Shaping a minibinder against a restriction endonuclease

The target is a restriction endonuclease from Oxalobacteraceae, or possibly one domain of it. The site spans several helices and loops, where many arginines and lysines surround patches of nonpolar side chains.

Target sequence: MSLKKLRQLRRQAFEKQNHLCYYCKLPMWEQDQQQFARGQGVPARLVKYGRCTAEHLVARKDGGRDLPENIVAACLWCNASRHRGRQHCAPDPTAYKTRVSQLVGQGIWHPVIASKLARALT

The starting binder has 70 residues, forming two helices joined by a loop: MLSKKEKLEELLKELSKIDDELYEVSEKYEKYVEEGNDYSEESYKIADEFSKLQQKYIKVFAKYVKLIKQ

Predicted structure:
Amino acid sequence: MSLKKLRQLRRQAFEKQNHLCYYCKLPMWEQDQQQFARGQGVPARLVKYGRCTAEHLVARKDGGRDLPENIVAACLWCNASRHRGRQHCAPDPTAYKTRVSQLVGQGIWHPVIASKLARALT
Amino acid sequence: MLSKKEKLEELLKELSKIDDELYEVSEKYEKYVEEGNDYSEESYKIADEFSKLQQKYIKVFAKYVKLIKQ
Repeated sequence: MSLKKLRQLRRQAFEKQNHLCYYCKLPMWEQDQQQFARGQGVPARLVKYGRCTAEHLVARKDGGRDLPENIVAACLWCNASRHRGRQHCAPDPTAYKTRVSQLVGQGIWHPVIASKLARALT
Repeated sequence: MLSKKEKLEELLKELSKIDDELYEVSEKYEKYVEEGNDYSEESYKIADEFSKLQQKYIKVFAKYVKLIKQ
């Protein structure tokens, strides 16, 4: 298994998803974080949480493979939250997506959303 | 007895503290993801720490938003 193949699958998913995270639907970036920060009005410190990652719908620890049907693009924030600890199975992708969508709708999931909400309330 | 302004300042201070911890742990996790090592025992431990900090941040921020809207 090559890192090159995984990055290719990630790029394909990123483009197919119009640069939006599979779970939270927020914009992501792959290479130019400075342009992303400027374009999205996001403080430089928070830009990293929008970084595009290769997201395994069935986690590797659960037997998931590096195949187009198993790889989507998800932001660093959503990816890390889903793949915690070896002793825990990753939550079902559909259930996780629903949970994330609810929290995003409440404005309390992602630091980027929190930052924008704080500025609007000032 | 704390005023609304003082309560908001306390919450922002707590968020800043969590944000510093989040930044450090996210740097480590991002490195593993970039290197294709996001399936290692080390990466699982870092992801667990990251997730715990994410939950803490979300909880405190929800309090902040609720208080702002009062």

All structures and outcomes here are computed, so even a plausible effect on binding is a prediction and has not been measured. Each design is built from the running best and compared with it.

What does asparagine in place of Ser16, in the binder's first helix, do? Predicted binding is essentially unchanged, and the starting design stays the running best. Neither side chain makes steady contact with the target here, though elsewhere the binder's Glu30 loses its salt bridge to target Lys48.

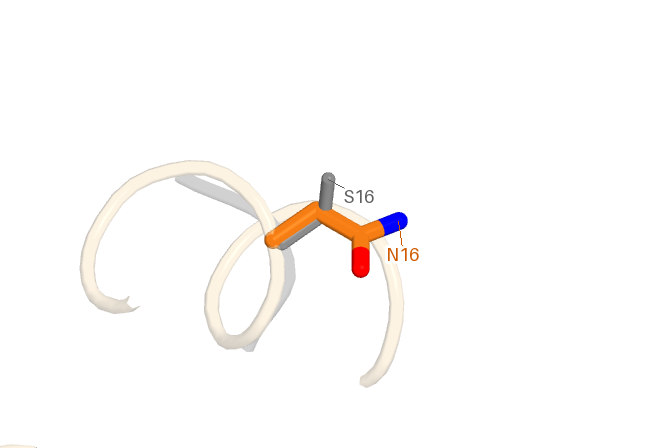
Asparagine (orange) in place of Ser16 (gray), with no target residue, blue in the close-ups, near enough to be drawn. Only one of the repeated predictions is pictured each time, with dashes for its possible hydrogen bonds; only those that persist from model to model count as bonds in the text.

What about glutamate in place of Asn37, in the loop, with methionine in place of Phe61, in the second helix? The modelled interaction gets stronger, and this becomes the running best. Position 37 has no steady contact either way. Met61 keeps the ring's contacts with target Ile108 and Ala114 but loses Leu117. Flexible methionine may suit this nonpolar patch, or the added negative charge may suit a basic target; the pair cannot be separated.

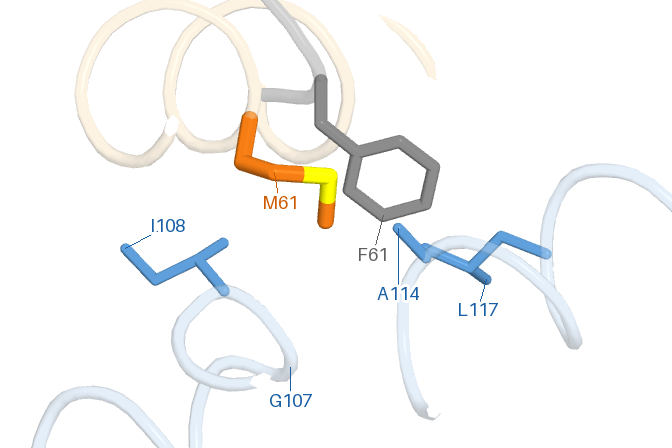
Methionine in place of Phe61, with target Ile108, Ala114 and Leu117.

How does aspartate in place of Gln55, in the second helix, fare? The design is predicted to bind more tightly and is carried forward. Glutamine only grazes the target's Arg84, whereas aspartate forms a salt bridge with it. This substitution is made alone, so the gain is its own, probably through that charge pairing.

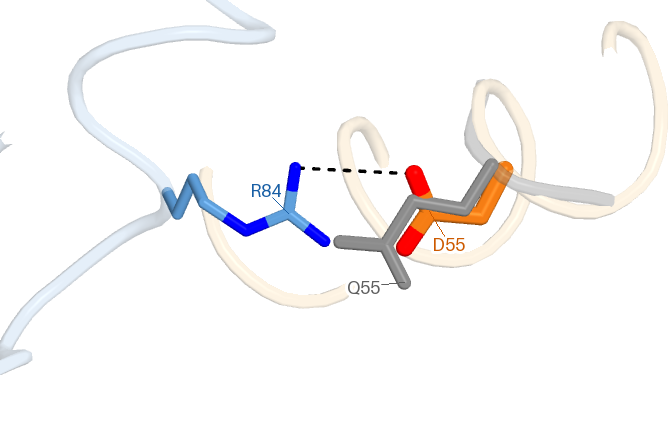
Aspartate in place of Gln55, with target Arg84.

What follows from phenylalanine in place of Tyr44 and leucine in place of Met61, both in the second helix? The pair is predicted to be tolerated, without displacing the running best. Phe44 lies against target Lys61 and Arg86 as tyrosine does, suggesting that the hydroxyl matters little. Leu61 holds on to target Ile108 and Ala114, while giving up Trp109 and Ile113.

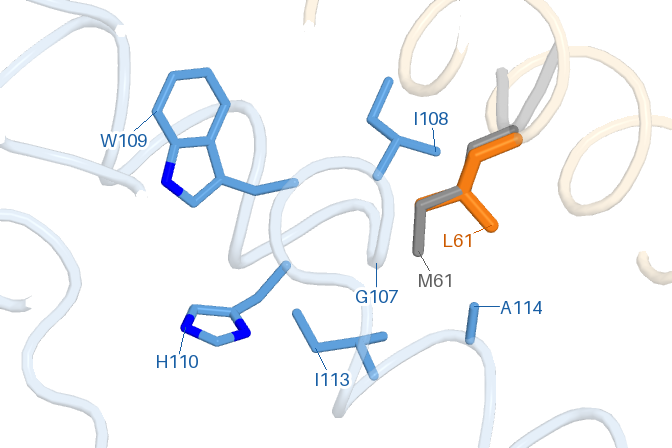
Leucine in place of Met61, with target Ile108, Trp109, Ile113 and Ala114.

And glutamate in place of Tyr23, in the first helix, with aspartate in place of Tyr44? Predicted binding is about the same, so neither is kept. Glu23 trades the ring's packing against target Arg45 and Lys48 for a salt bridge to Lys48. Asp44 leaves target Lys61, meets Gly85 and hydrogen-bonds to the backbone of Arg86, while the binder's Glu41 loses its bridge to that arginine. Gains and losses may cancel.

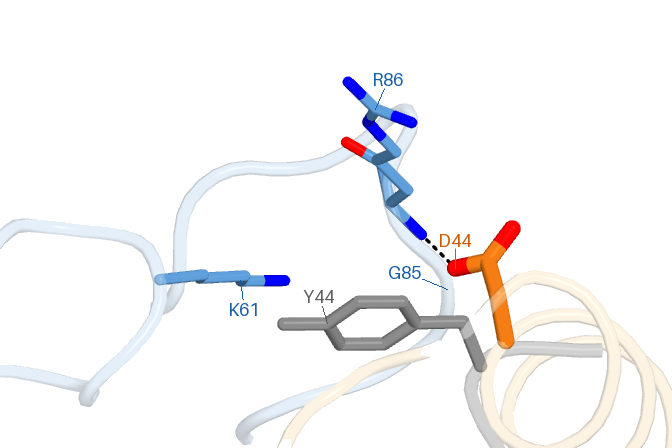
Aspartate in place of Tyr44, with target Lys61, Gly85 and Arg86.

What happens with leucine in place of Asp19 and serine in place of Tyr23, a turn apart in the first helix? The design is more likely to bind, by the model, and becomes the running best. Leu19 exchanges a salt bridge with target Arg45 for nonpolar contact with Arg45, Leu46 and Pro111. Ser23 sheds the ring's packing but retains the backbone hydrogen bond to target Lys48, and the binder's Ser16 now hydrogen-bonds to Arg45. Arginine's long stem can serve as a nonpolar surface, which may help, although neither substitution is tested alone.

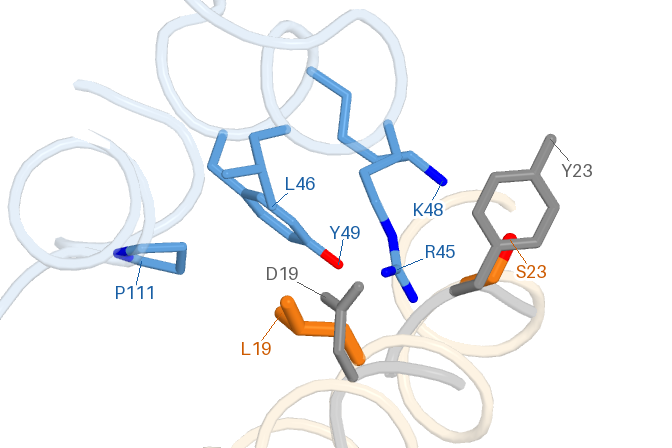
Leucine in place of Asp19 and serine in place of Tyr23, with target Arg45, Leu46, Lys48 and Pro111.

What of methionine in place of Ser16 and tyrosine in place of Asp20, on the same helix? The modelled interaction gets weaker, and both are dropped. Met16 only brushes target Arg45, where serine hydrogen-bonds, and Tyr20 has no steady contact to replace aspartate's salt bridge. The binder's Leu19 also loses touch with Arg45. Stripping this arginine of its partners is a likely cause.

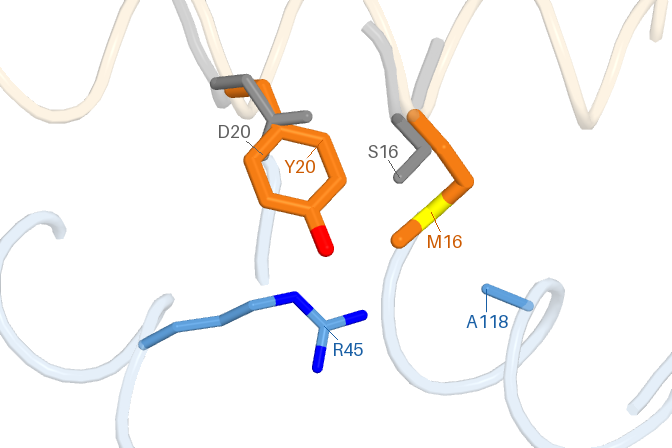
Methionine in place of Ser16 and tyrosine in place of Asp20, with target Arg45 and Ala118.

How do glutamate in place of Leu19 and, in the second helix, tryptophan in place of Phe50 perform? Predicted binding is sharply reduced, and the running best stands. Glu19 forms a salt bridge with target Arg45 but leaves Pro111. Trp50 still meets target Tyr49 and Ala80, but loses phenylalanine's contact with Trp77. The binder's Ser16 and Ser23 lose their hydrogen bonds too, so the larger ring may be shifting the helices.

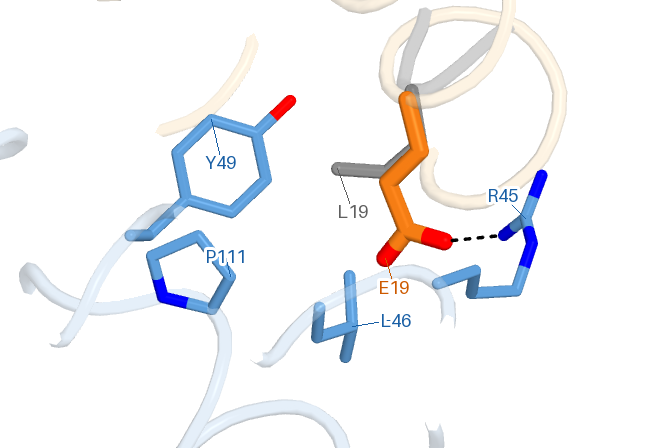
Glutamate in place of Leu19, with target Arg45, Leu46, Tyr49 and Pro111.

What comes of valine in place of Leu12 and asparagine in place of Ser16, with phenylalanine in place of Tyr57 on the second helix? Together they are predicted to be advantageous, and all three are carried forward. Val12 touches target Ala120 instead of Ala118. Asn16 keeps a hydrogen bond to target Arg45, rests against Leu121 and bonds to the backbone of Thr122. Phe57 adds target Ala114 to Trp77 and Pro111, a nonpolar setting that plausibly suits a ring without a hydroxyl. The credit belongs to the group, and Asn16 alone made no predicted difference in the starting design.

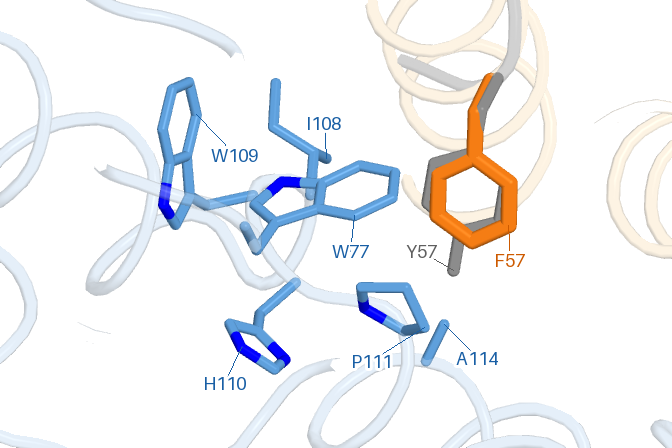
Phenylalanine in place of Tyr57, with target Trp77, Pro111 and Ala114.

What does methionine in place of Tyr39, in the loop, do? The modelled interaction holds steady, and tyrosine stays. Methionine lies along target Arg60, as the ring does, and also reaches Lys61. Either seems able to cover these long side chains.

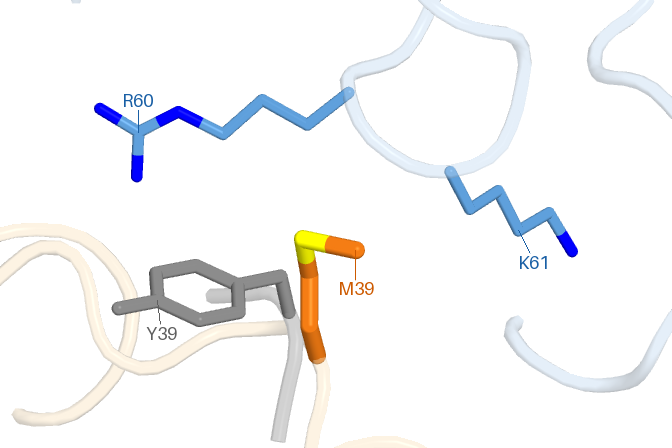
Methionine in place of Tyr39, with target Arg60 and Lys61.

What about tryptophan in place of Phe50 with glutamate in place of Asp55? The design is predicted to bind far more weakly and is set aside. Glu55 preserves the salt bridge to target Arg84, and Trp50 keeps phenylalanine's neighbours while adding a hydrogen bond to Ser81. Across the binder, however, Ser26 loses target Tyr49 and Tyr29 loses its hydrogen bond to Asn79. Both designs with Trp50 suffer badly in the model, which suggests that its bulk disturbs the first helix, though it is never tested alone.

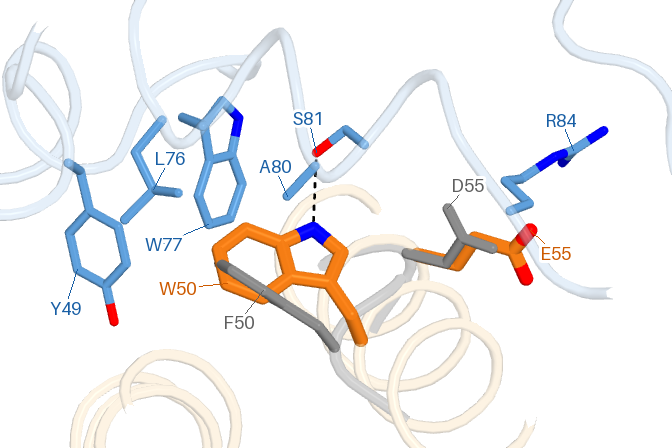
Tryptophan in place of Phe50 and glutamate in place of Asp55, with target Tyr49, Trp77, Ala80, Ser81 and Arg84.

How do asparagine in place of Gly36, in the loop, and histidine in place of Asp48, in the second helix, fare? They are predicted to be tolerated, and the running best remains. Asn36 loses glycine's backbone hydrogen bond to target Arg60 and only skims Leu3 and Leu6. His48, like aspartate, makes just a glancing contact with target Arg84.

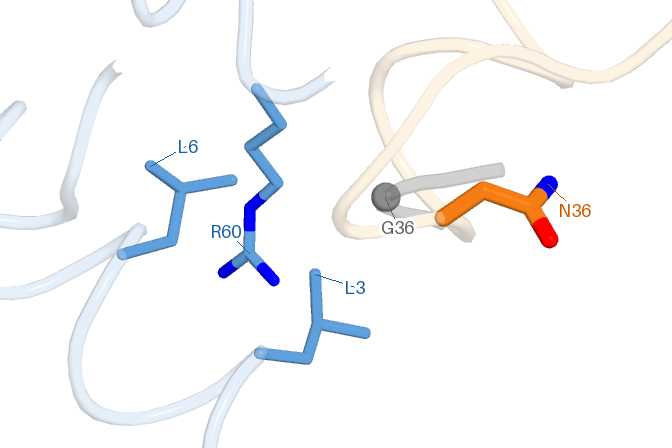
Asparagine in place of Gly36, with target Leu3, Leu6 and Arg60.

And histidine in place of Asp48 by itself? Predicted binding is again unchanged, and it is not kept. Both side chains sit at the fringe of target Arg84 and Gly85. Aspartate forms no salt bridge here, which may be why its charge is dispensable.

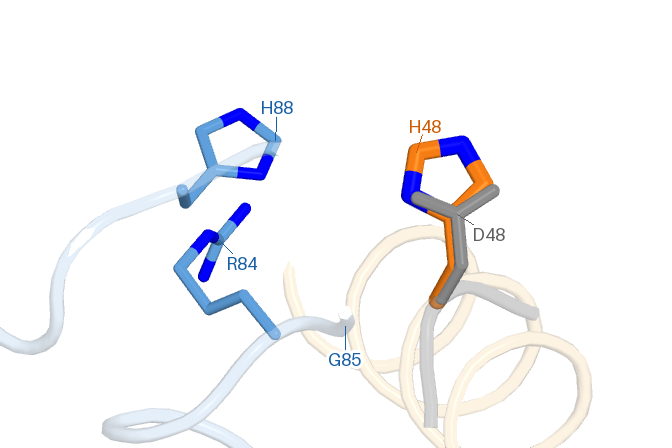
Histidine in place of Asp48, with target Arg84, Gly85 and His88.

What happens with leucine in place of Asn16? The design is about as likely to bind, by the model, so asparagine stays. Leucine still touches target Leu121 but cannot make the side-chain hydrogen bonds to Arg45 and Thr122. Those bonds evidently count for little, hinting that the earlier loss with Met16 and Tyr20 owes more to removing Asp20.

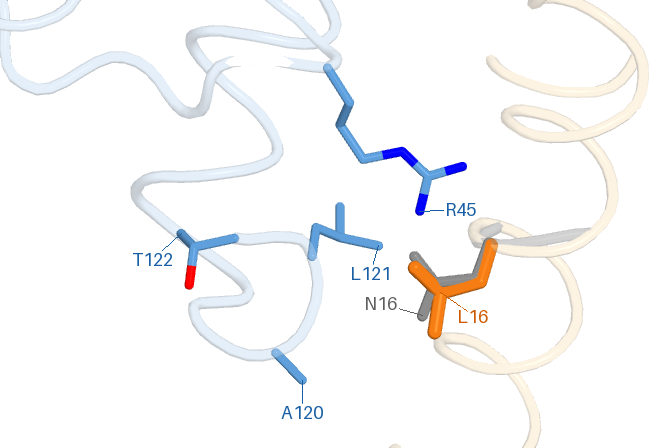
Leucine in place of Asn16, with target Arg45, Leu121 and Thr122.

What follows from histidine in place of Tyr29, in the first helix, with methionine in place of Phe57 and glutamine in place of Met61? The combination is predicted to be damaging and is dropped. His29 retains target Ala80 but loses Leu76 and the hydrogen bond to Asn79. Met57 loses target Ala114. Gln61 leaves target Leu117 and bonds to the backbone of Trp109, putting a polar group in a nonpolar patch. Any of these could contribute.

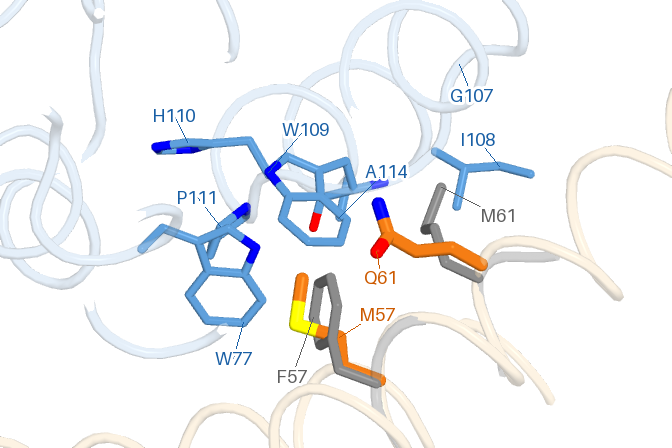
Glutamine in place of Met61 and methionine in place of Phe57, with target Trp77, Ile108, Trp109, Pro111 and Ala114.

What of glutamate in place of Leu19, arginine in place of Ser23 and glutamine in place of Glu27, all along the first helix? Predicted binding stays level, and none is adopted. Glu19 forms salt bridges with target Arg45 and Lys48 and a hydrogen bond with Tyr49. Arg23 loses the backbone bond to Lys48 and brings positive charge close to Arg45, perhaps offsetting those gains. Position 27 hardly reaches Lys48 either way. Since Glu19 can be accommodated, Trp50 looks the likelier cause of their earlier joint loss.

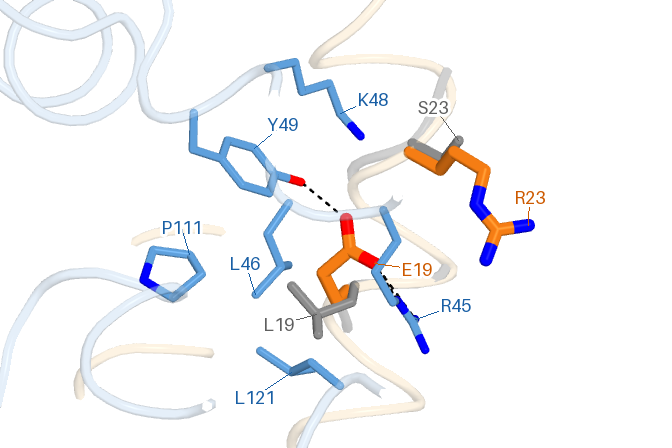
Glutamate in place of Leu19 and arginine in place of Ser23, with target Arg45, Leu46, Lys48 and Tyr49.

The best design overall carries Val12, Asn16, Leu19, Ser23, Glu37, Asp55, Phe57 and Met61. It is predicted to bind far more tightly than the starting design, with a confidently modelled interface.

Final sequence: MLSKKEKLEELVKELNKILDELSEVSEKYEKYVEEGEDYSEESYKIADEFSKLQDKFIKVMAKYVKLIKQ

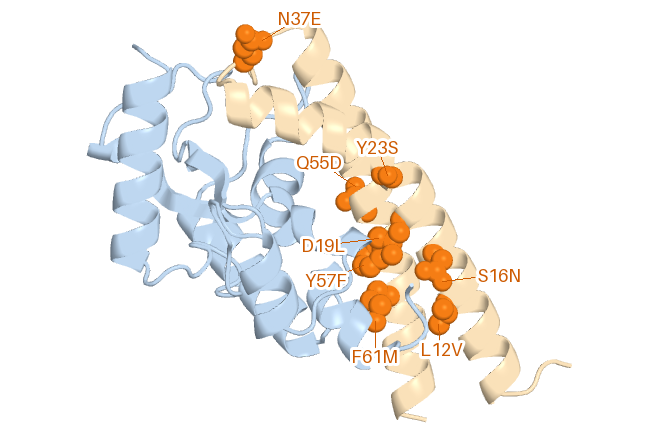
The final complex, with the target pale blue, the binder pale orange and the side chains that differ from the start as orange spheres.

For this target, the predictions favor a nonpolar center edged with acidic side chains. The center has binder Phe50 against target Tyr49, Trp77 and Ala80, Tyr29 against Leu76 and Asn79, Phe57 against Trp77 and Pro111, and methionine or leucine at 61 against Ile108 and Ala114. At the edge, the clearest single gain is binder Asp55 facing target Arg84. Binder Asp20 pairs with target Arg45, and Glu30 and Glu34, never varied, pair with Arg51. Leucine at binder position 19 and serine at 23 are favored together, while positions 16, 39, 44 and 48 allow some choice. The predictions argue most strongly against tryptophan at 50, and also against losing the acid at 20 or changing 29, 57 and 61 together to histidine, methionine and glutamine, though each warning comes from combined substitutions.